# Shaping a helical minibinder against a VapC toxin

A tryptophan, the only one in the target, sits on a largely helical surface beside several phenylalanines and a scattering of charged side chains. The target is a VapC family toxin from a type II toxin-antitoxin system of a Candidatus Pacearchaeota archaeon, and the binder has 63 residues and two helices. All structures and binding outcomes here come from computation, not measurement.

Target sequence: MEKVVRKICLDTDVLINMARDDSRTKEAIEAFDADFYTTTVNVFELWQGHRNGEETMELLEPLIKVGFDEKSAFTAGDIQRNLFNKGDVLDFRDLFIGAVCIRHDLELLTFNLKHFGRLKRFGLKLVRT

Starting binder: MTKKEKILYFLNKAIGAQYDAAADYVLPEYKGKDDEELKKVALEKIEEAEELIEKLTKLAKAI

This is the structural model for those sequences.
Amino acid sequence: MEKVVRKICLDTDVLINMARDDSRTKEAIEAFDADFYTTTVNVFELWQGHRNGEETMELLEPLIKVGFDEKSAFTAGDIQRNLFNKGDVLDFRDLFIGAVCIRHDLELLTFNLKHFGRLKRFGLKLVRT
Amino acid sequence: MTKKEKILYFLNKAIGAQYDAAADYVLPEYKGKDDEELKKVALEKIEEAEELIEKLTKLAKAI
């Protein structure tokens, strides 16, 4: 009996919305039959902007944290080279988040579809709502 | 690998390691360090890494 469990990475903007939304976003996310992840880039971004460290850590605690490994660095470099050749600019935080998700076959849940949409051709999977 | 590819790889690896280290300091499972000290250290490391990325990205474009 093979059960395919989705692996969904939560972007910083989604995490912030979960912290502020008392039912709608949190219930929608919890309805997914998935393992929930975030990246060390997202951990730092959330921490950087927090007003309450304890609440921030409680939000992060149940998530599987994924670091920026060697293969993610290759993936990021490939994307950077392609973007440089086309004259495009992508924020390196979005680049790193995208590279980690591609490397680990995570779907990314984000409100920033405009920026991350550019990474789909590199293998990034975006959660459809 | 080309010279540009090597530069990008090692830079991304080094910067990713700084994000990982920053996360290790702020996550509750690692240490009982003061939140403000952790935030200060993590911000300093990431800011330095971002500045280095920007400089070497400009260099890589010039090659």

Each candidate is made from, and compared with, the best design so far, called the template. Substituted residues always belong to the binder, and the residues they contact belong to the target.

## Candidate 1

Three positions on helix 2 change: Lys39 to Met, Ala42 to Ile and Ile46 to Trp. Lys39 rests on the target's Trp47, and the other two on Phe44. The candidate scores below the template and has no reliable docked structure. Larger side chains may crowd Phe44, though no single substitution can be blamed.

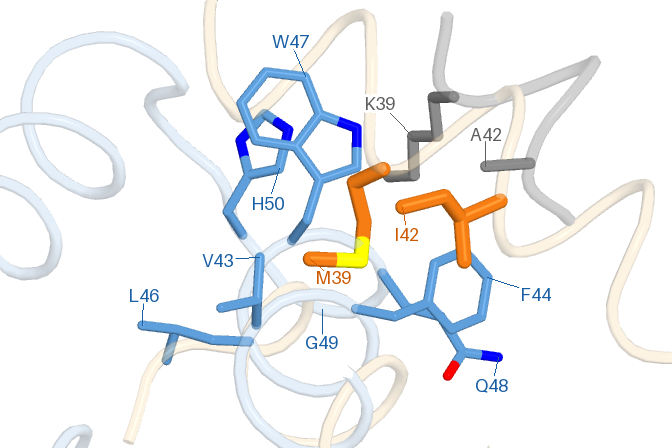
Lys39 to Met and Ala42 to Ile are overlaid on the template's pose near Phe44 and Trp47, with old side chains gray, new ones orange and target residues blue. These views use one predicted model apiece and draw its polar contacts as dashes; only those that persist from model to model count as bonds in the text.

## Candidate 2

Helix 1 takes Asn12 to Tyr and Asp20 to Asn. Asn12 hydrogen-bonds to Gln80 and touches Phe96, while Asp20 hydrogen-bonds to Thr40 and the Phe68 backbone. The pair is predicted to be deleterious. Its placement is uncertain, leaving no contacts to explain why.

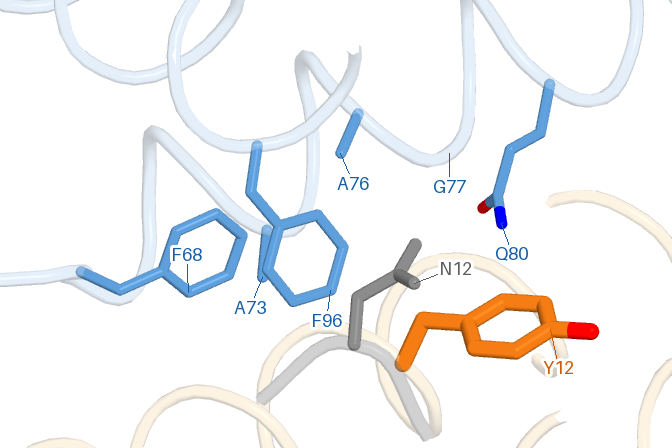
Asn12 to Tyr is overlaid on the template's pose near Gln80 and Phe96.

## Candidate 3

The substitutions are Tyr19 to Gln, Val26 to Tyr and Asp35 to Asn. Tyr19 lies against Val41, Phe44 and Phe96, Val26 meets Trp47, and the loop residue Asp35 only grazes the target. This design underperforms in silico, with no dependable pose. Removing a ring from that hydrophobic cluster is one plausible cause.

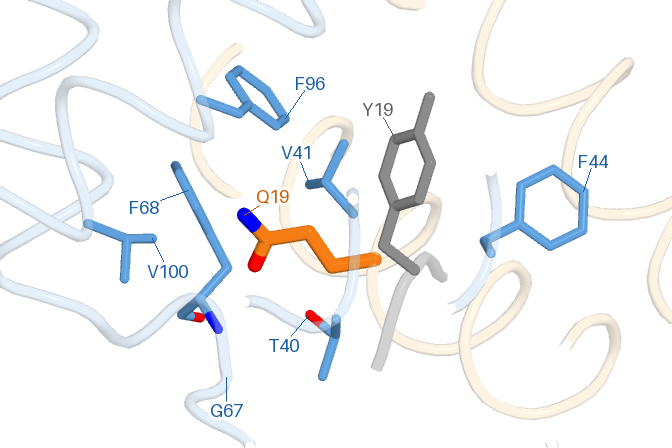
Tyr19 to Gln is overlaid on the template's pose among Val41, Phe44 and Phe96.

## Candidate 4

Leu27 to Phe alters a loop contact with Val43 and Lys65, and Leu43 to Val a helix 2 contact with Phe44 and Gln48. A weaker binder is expected, and its position is unresolved. Both sites stay hydrophobic, so shape may be the difficulty.

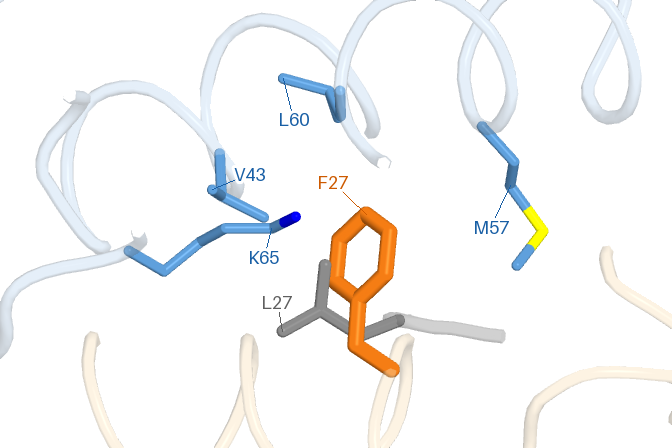
Leu27 to Phe is shown with the target's Val43, Met57, Leu60 and Lys65.

## Candidate 5

Helix 1 receives Asn12 to Tyr, Ile15 to Met and Val26 to Ile. Asn12 contacts Gln80 and Phe96, Ile15 touches Phe96, and Val26 touches Trp47. The set is predicted to be beneficial and becomes the template.

Tyr12 still bonds to Gln80 and spreads across Ala76, Gly77, Leu95 and Phe96. Met15 stays on Phe96, while Ile26 adds Val43 and Phe44. Fuller hydrophobic coverage probably helps, but the credit is shared, and Tyr12 also appears in the lower-scoring candidate 2.

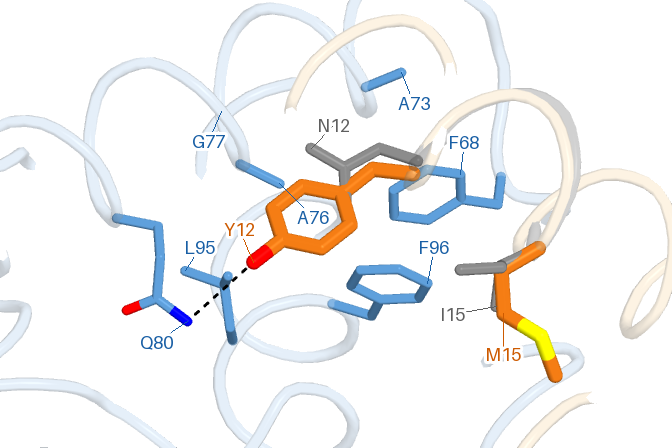
Asn12 to Tyr and Ile15 to Met are shown near Ala76, Gln80, Leu95 and Phe96.

## Candidate 6

Here the changes are Glu5 to Gly, Tyr19 to His and Leu43 to Phe. Glu5 forms a salt bridge with Arg81, Tyr19 sits among Val41 and three phenylalanines, and Leu43 touches Phe44 and Trp47. The candidate scores far below the template and cannot be placed reliably. A lost ion pair, a helix-weakening glycine and a smaller, more polar ring could all contribute.

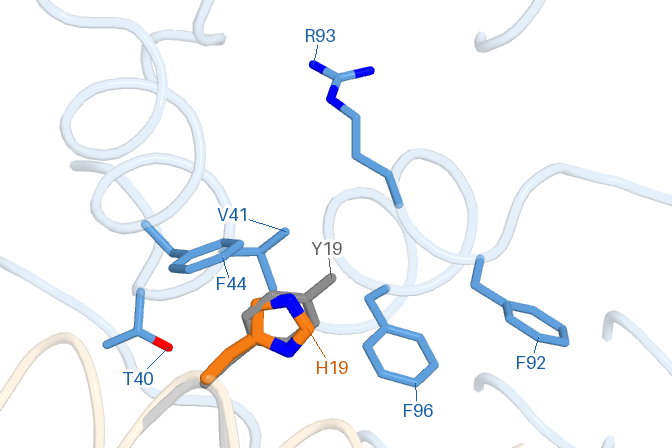
Tyr19 to His is shown among Val41, Phe44, Phe92 and Phe96.

## Candidate 7

Leu8 to Gln, Lys13 to Phe and Asp20 to Asn come together. Leu8 leans on Arg81 and Phe84, Lys13 brushes Glu70 and Ala73, and Asp20 bonds to Thr40 and the Phe68 backbone. The trio underperforms in silico.

Gln8 bonds to Arg81 but leaves Phe84, Phe13 meets Asp69 and Glu70, and Asn20 keeps both hydrogen bonds. The binder's Tyr12 loses its bond to Gln80. Acidic neighbors may be poor company for phenylalanine.

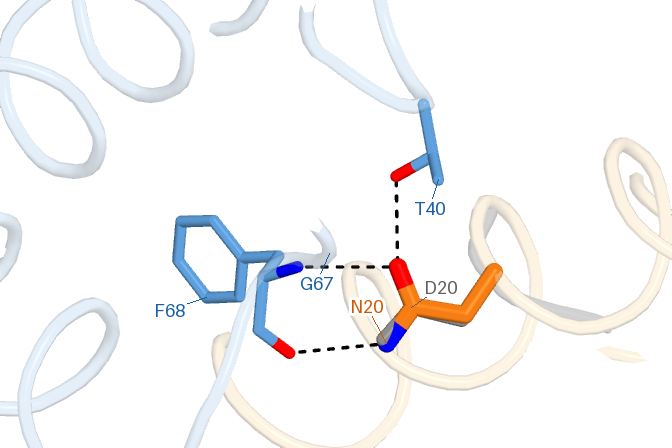
Asp20 to Asn is shown beside Thr40, Gly67 and Phe68.

## Candidate 8

Only Leu8 to Gln and Asp20 to Asn are made, at the contacts with Arg81 and Phe84 and with Thr40 and Phe68, respectively. This pair is expected to give a weaker binder. Gln8 again bonds to Arg81 and Asn20 retains its bonds, but the binder's Glu47 loses one to Gln48. Evidently a predicted decline does not require Phe13.

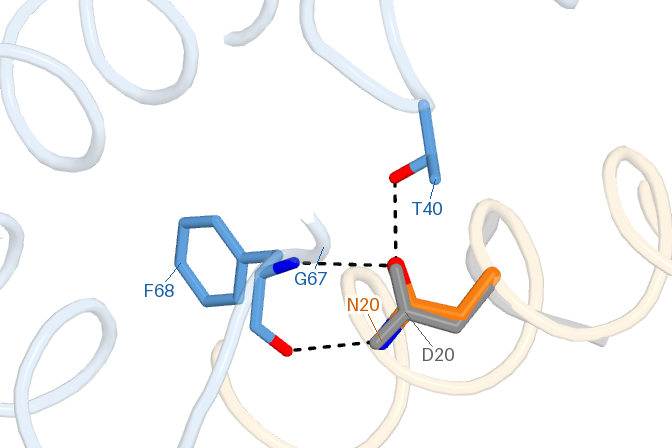
Asp20 to Asn is drawn with Thr40, Gly67 and Phe68.

## Candidate 9

Leu8 to Gln is made alone, replacing the leucine on Arg81 and Phe84. It is predicted to be severely damaging, and no trustworthy complex emerges. This template may rely on the leucine's hydrophobic contact.

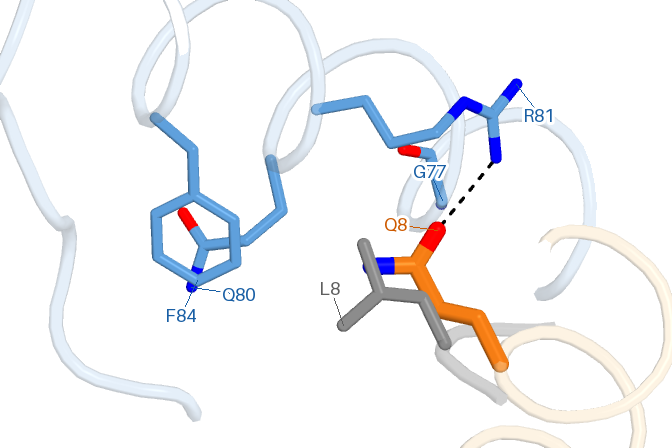
Leu8 to Gln is shown near Gln80, Arg81 and Phe84.

## Candidate 10

Asp20 to Asn alone removes the charge beside Thr40 and the Phe68 backbone. The result scores far below the template, with no settled pose. Oddly, each single substitution fares worse than the pair in candidate 8, which the contacts do not explain.

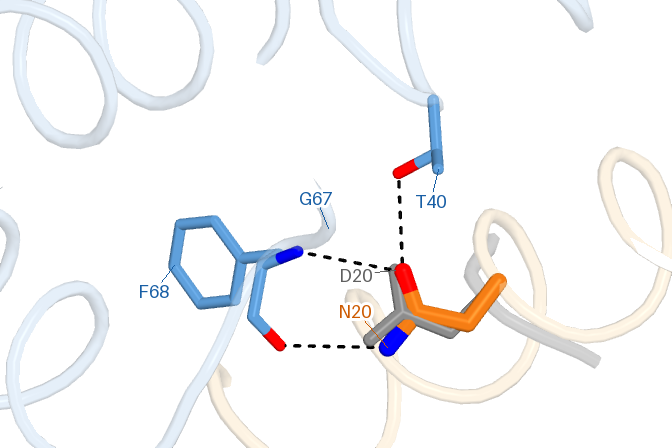
Asp20 to Asn appears next to Thr40, Gly67 and Phe68.

## Candidate 11

This candidate carries Lys4 to Glu, Met15 to Gln and Ile53 to Val. Lys4 skims Arg81 and Phe84, Met15 touches Phe96, and Ile53 touches Phe92. A much weaker binder is expected, and the docking is uncertain. A polar amide and a shorter side chain may cover the two phenylalanines less well.

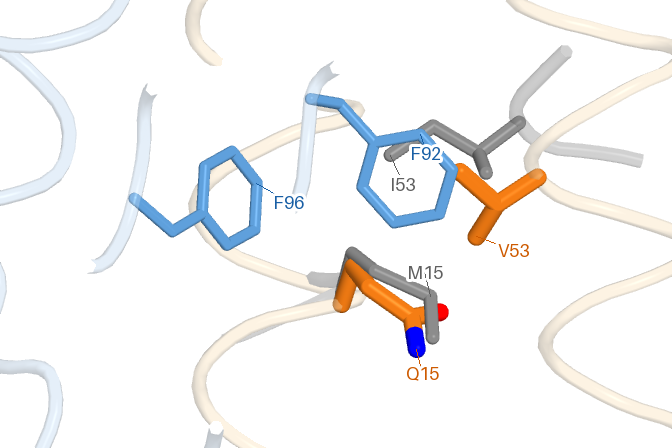
Ile53 to Val and Met15 to Gln are shown with Phe92 and Phe96.

## Candidate 12

Tyr19 to Glu joins Glu36 to Arg and Glu50 to Leu. Tyr19 occupies the aromatic cluster, Glu36 has no lasting partner, and Glu50 touches Phe92 and pairs with Arg93. The combination is predicted to be strongly deleterious and yields no clear binding mode. Putting a carboxylate among phenylalanines while deleting a salt bridge is probably costly.

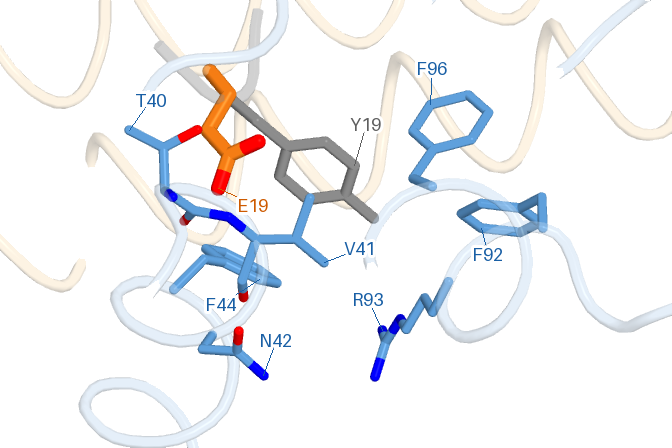
Tyr19 to Glu is overlaid on the template's pose near Phe44, Phe92 and Phe96.

## Candidate 13

Asp20 to Asn, at Thr40 and Phe68, is combined with Ile46 to Ala, at Phe44. The design greatly outperforms the template in silico and replaces it.

Asn20 keeps both hydrogen bonds and Ala46 still touches Phe44. The binder's Met15 gains Phe92, and its Ala23 gains Val43. Only Ala46 separates this design from candidate 10, so it makes the difference when Asn20 is present. A smaller side chain may let helix 2 settle more comfortably, consistent with the decline in candidate 1, which has Trp here.

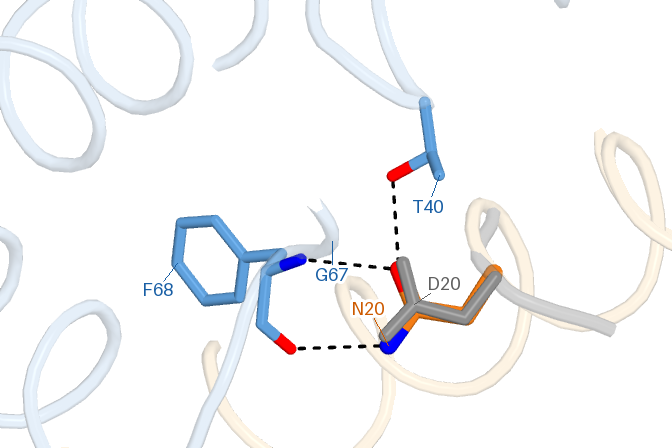
Asp20 to Asn is shown with Thr40, Gly67 and Phe68.

## Candidate 14

The substitutions are Leu8 to Phe, Lys13 to Glu and Glu47 to Met. Leu8 contacts Arg81 and Phe84, Lys13 lies near Glu70, and Glu47 touches Phe44 and bonds to Gln48. Together they are predicted to be highly damaging.

Phe8 keeps only Phe84, Met47 has no steady partner, and Glu13 brings a negative charge close to Glu70. The binder's Tyr9 shifts its hydrogen bond from Glu70 to Asp78. Repulsion and lost contacts are both plausible causes.

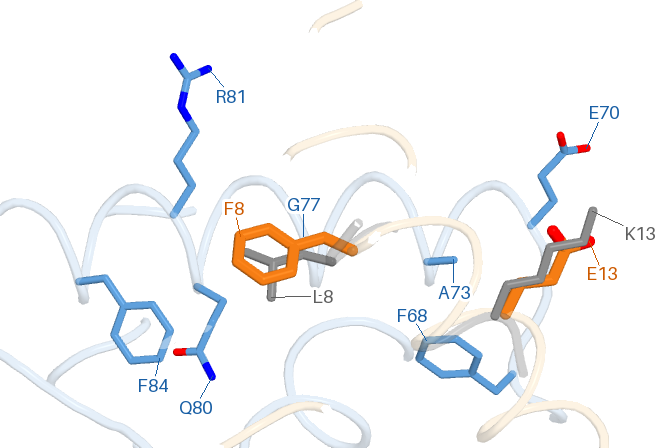
Lys13 to Glu and Leu8 to Phe are shown near Glu70, Arg81 and Phe84.

## Candidate 15

Leu8 to Gln again replaces the contact with Arg81 and Phe84, now in a template containing Asn20 and Ala46. It is predicted to be advantageous and is carried forward. Gln8 lies against Arg81 and hydrogen-bonds to it. That bond also forms in candidates 7 and 8, so it cannot alone explain the gain, and the reversal from candidate 9 suggests a dependence on how the rest of the binder sits.

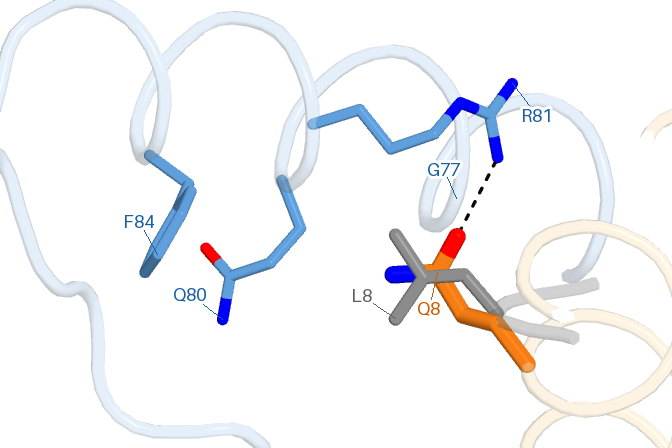
Leu8 to Gln is drawn beside Gln80, Arg81 and Phe84.

## Candidate 16

Ala17 to Ser changes a helix 1 residue with no consistent target contact. It is predicted to be neutral, and the template stays. Serine finds no partner either, which probably explains the tolerance.

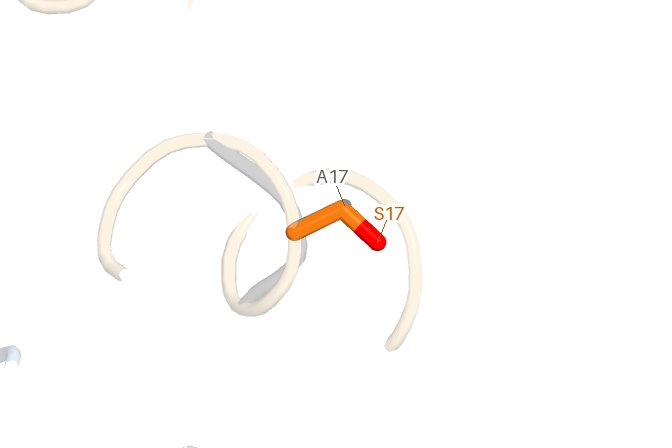
Ala17 to Ser is shown with no target residue close enough to draw.

## Candidate 17

Lys13 to Phe accompanies Pro28 to Leu. Lys13 rests on Glu70 and Ala73, and the loop's Pro28 on Met57. The candidate scores below the template. Phe13 adds Asp69, Leu28 loses Met57, and the binder's Leu43 and Ala46 leave Trp47. Losing proline's rigidity may also loosen the loop.

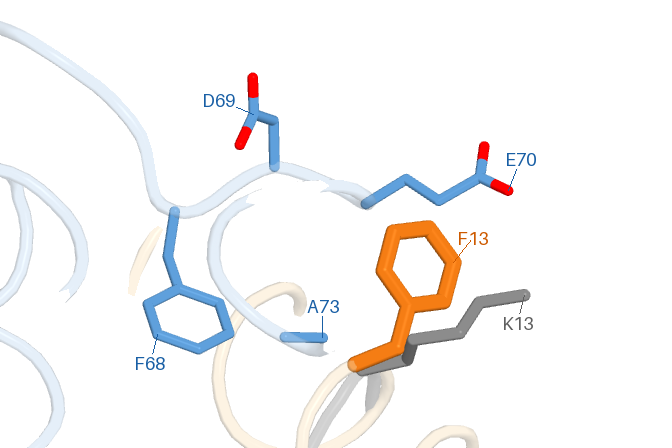
Lys13 to Phe is shown near Asp69, Glu70 and Ala73.

## Candidate 18

Lys13 to Phe is made alone at the contact with Glu70 and Ala73. It is expected to give a much weaker binder. The ring touches both residues and Asp69, while the binder's Ala46, Glu47 and Glu50 all lose Trp47. Lysine's positive charge probably suits this acidic patch, which fits the declines with both Phe and Glu.

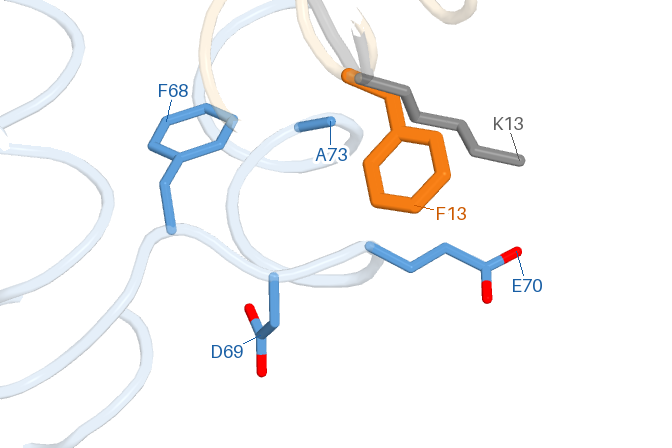
Lys13 to Phe is drawn with Asp69, Glu70 and Ala73.

## Candidate 19

Gln18 to Ala shortens a helix 1 residue that makes no stable target contact. The candidate underperforms in silico. Alanine has no partner either, so the interface offers no explanation.

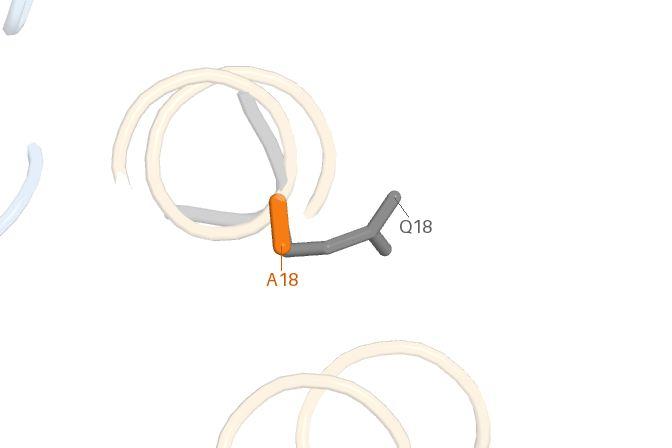
Gln18 to Ala is shown with no target residue near enough to draw.

## The resulting design

Candidate 15 is the best overall, scoring far above the start with a confidently predicted interface. It carries Leu8 to Gln, Asn12 to Tyr, Ile15 to Met, Asp20 to Asn, Val26 to Ile and Ile46 to Ala.

Final binder: MTKKEKIQYFLYKAMGAQYNAAADYILPEYKGKDDEELKKVALEKAEEAEELIEKLTKLAKAI

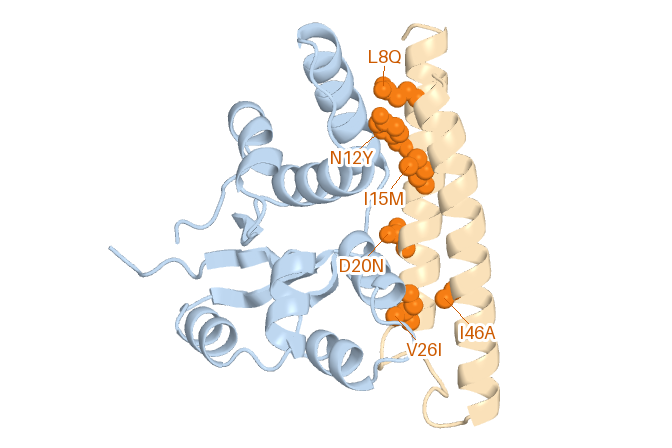
The final complex shows the target in pale blue, the binder in pale orange and the substituted side chains as orange spheres.

## What this target wants

The predictions favor hydrophobic coverage of the target's Phe44, Trp47, Phe92 and Phe96. Binder helix 1 supplies aromatic rings at 12 and 19 and aliphatic side chains at 15 and 26, with Leu27 and Pro28 extending the contact toward the target's Leu60 and Met57. On helix 2, a small residue is favored at 46, which ends up against Trp47, while Ile53 covers Phe44.

Around this core, the favored design uses matched polar groups: Glu5 and Gln8 meet the target's Arg81, Lys13 lies by Glu70, Asn20 bonds to Thr40 and the Phe68 backbone, and Glu50 reaches Gln48 and Arg51. Gln8 and Asn20 are favored only in designs that also contain Ala46.

The predictions argue against Phe or Glu at 13. They also caution against more polar replacements at 15 and 19 and extra bulk at 42 and 46, although those appear only alongside other substitutions.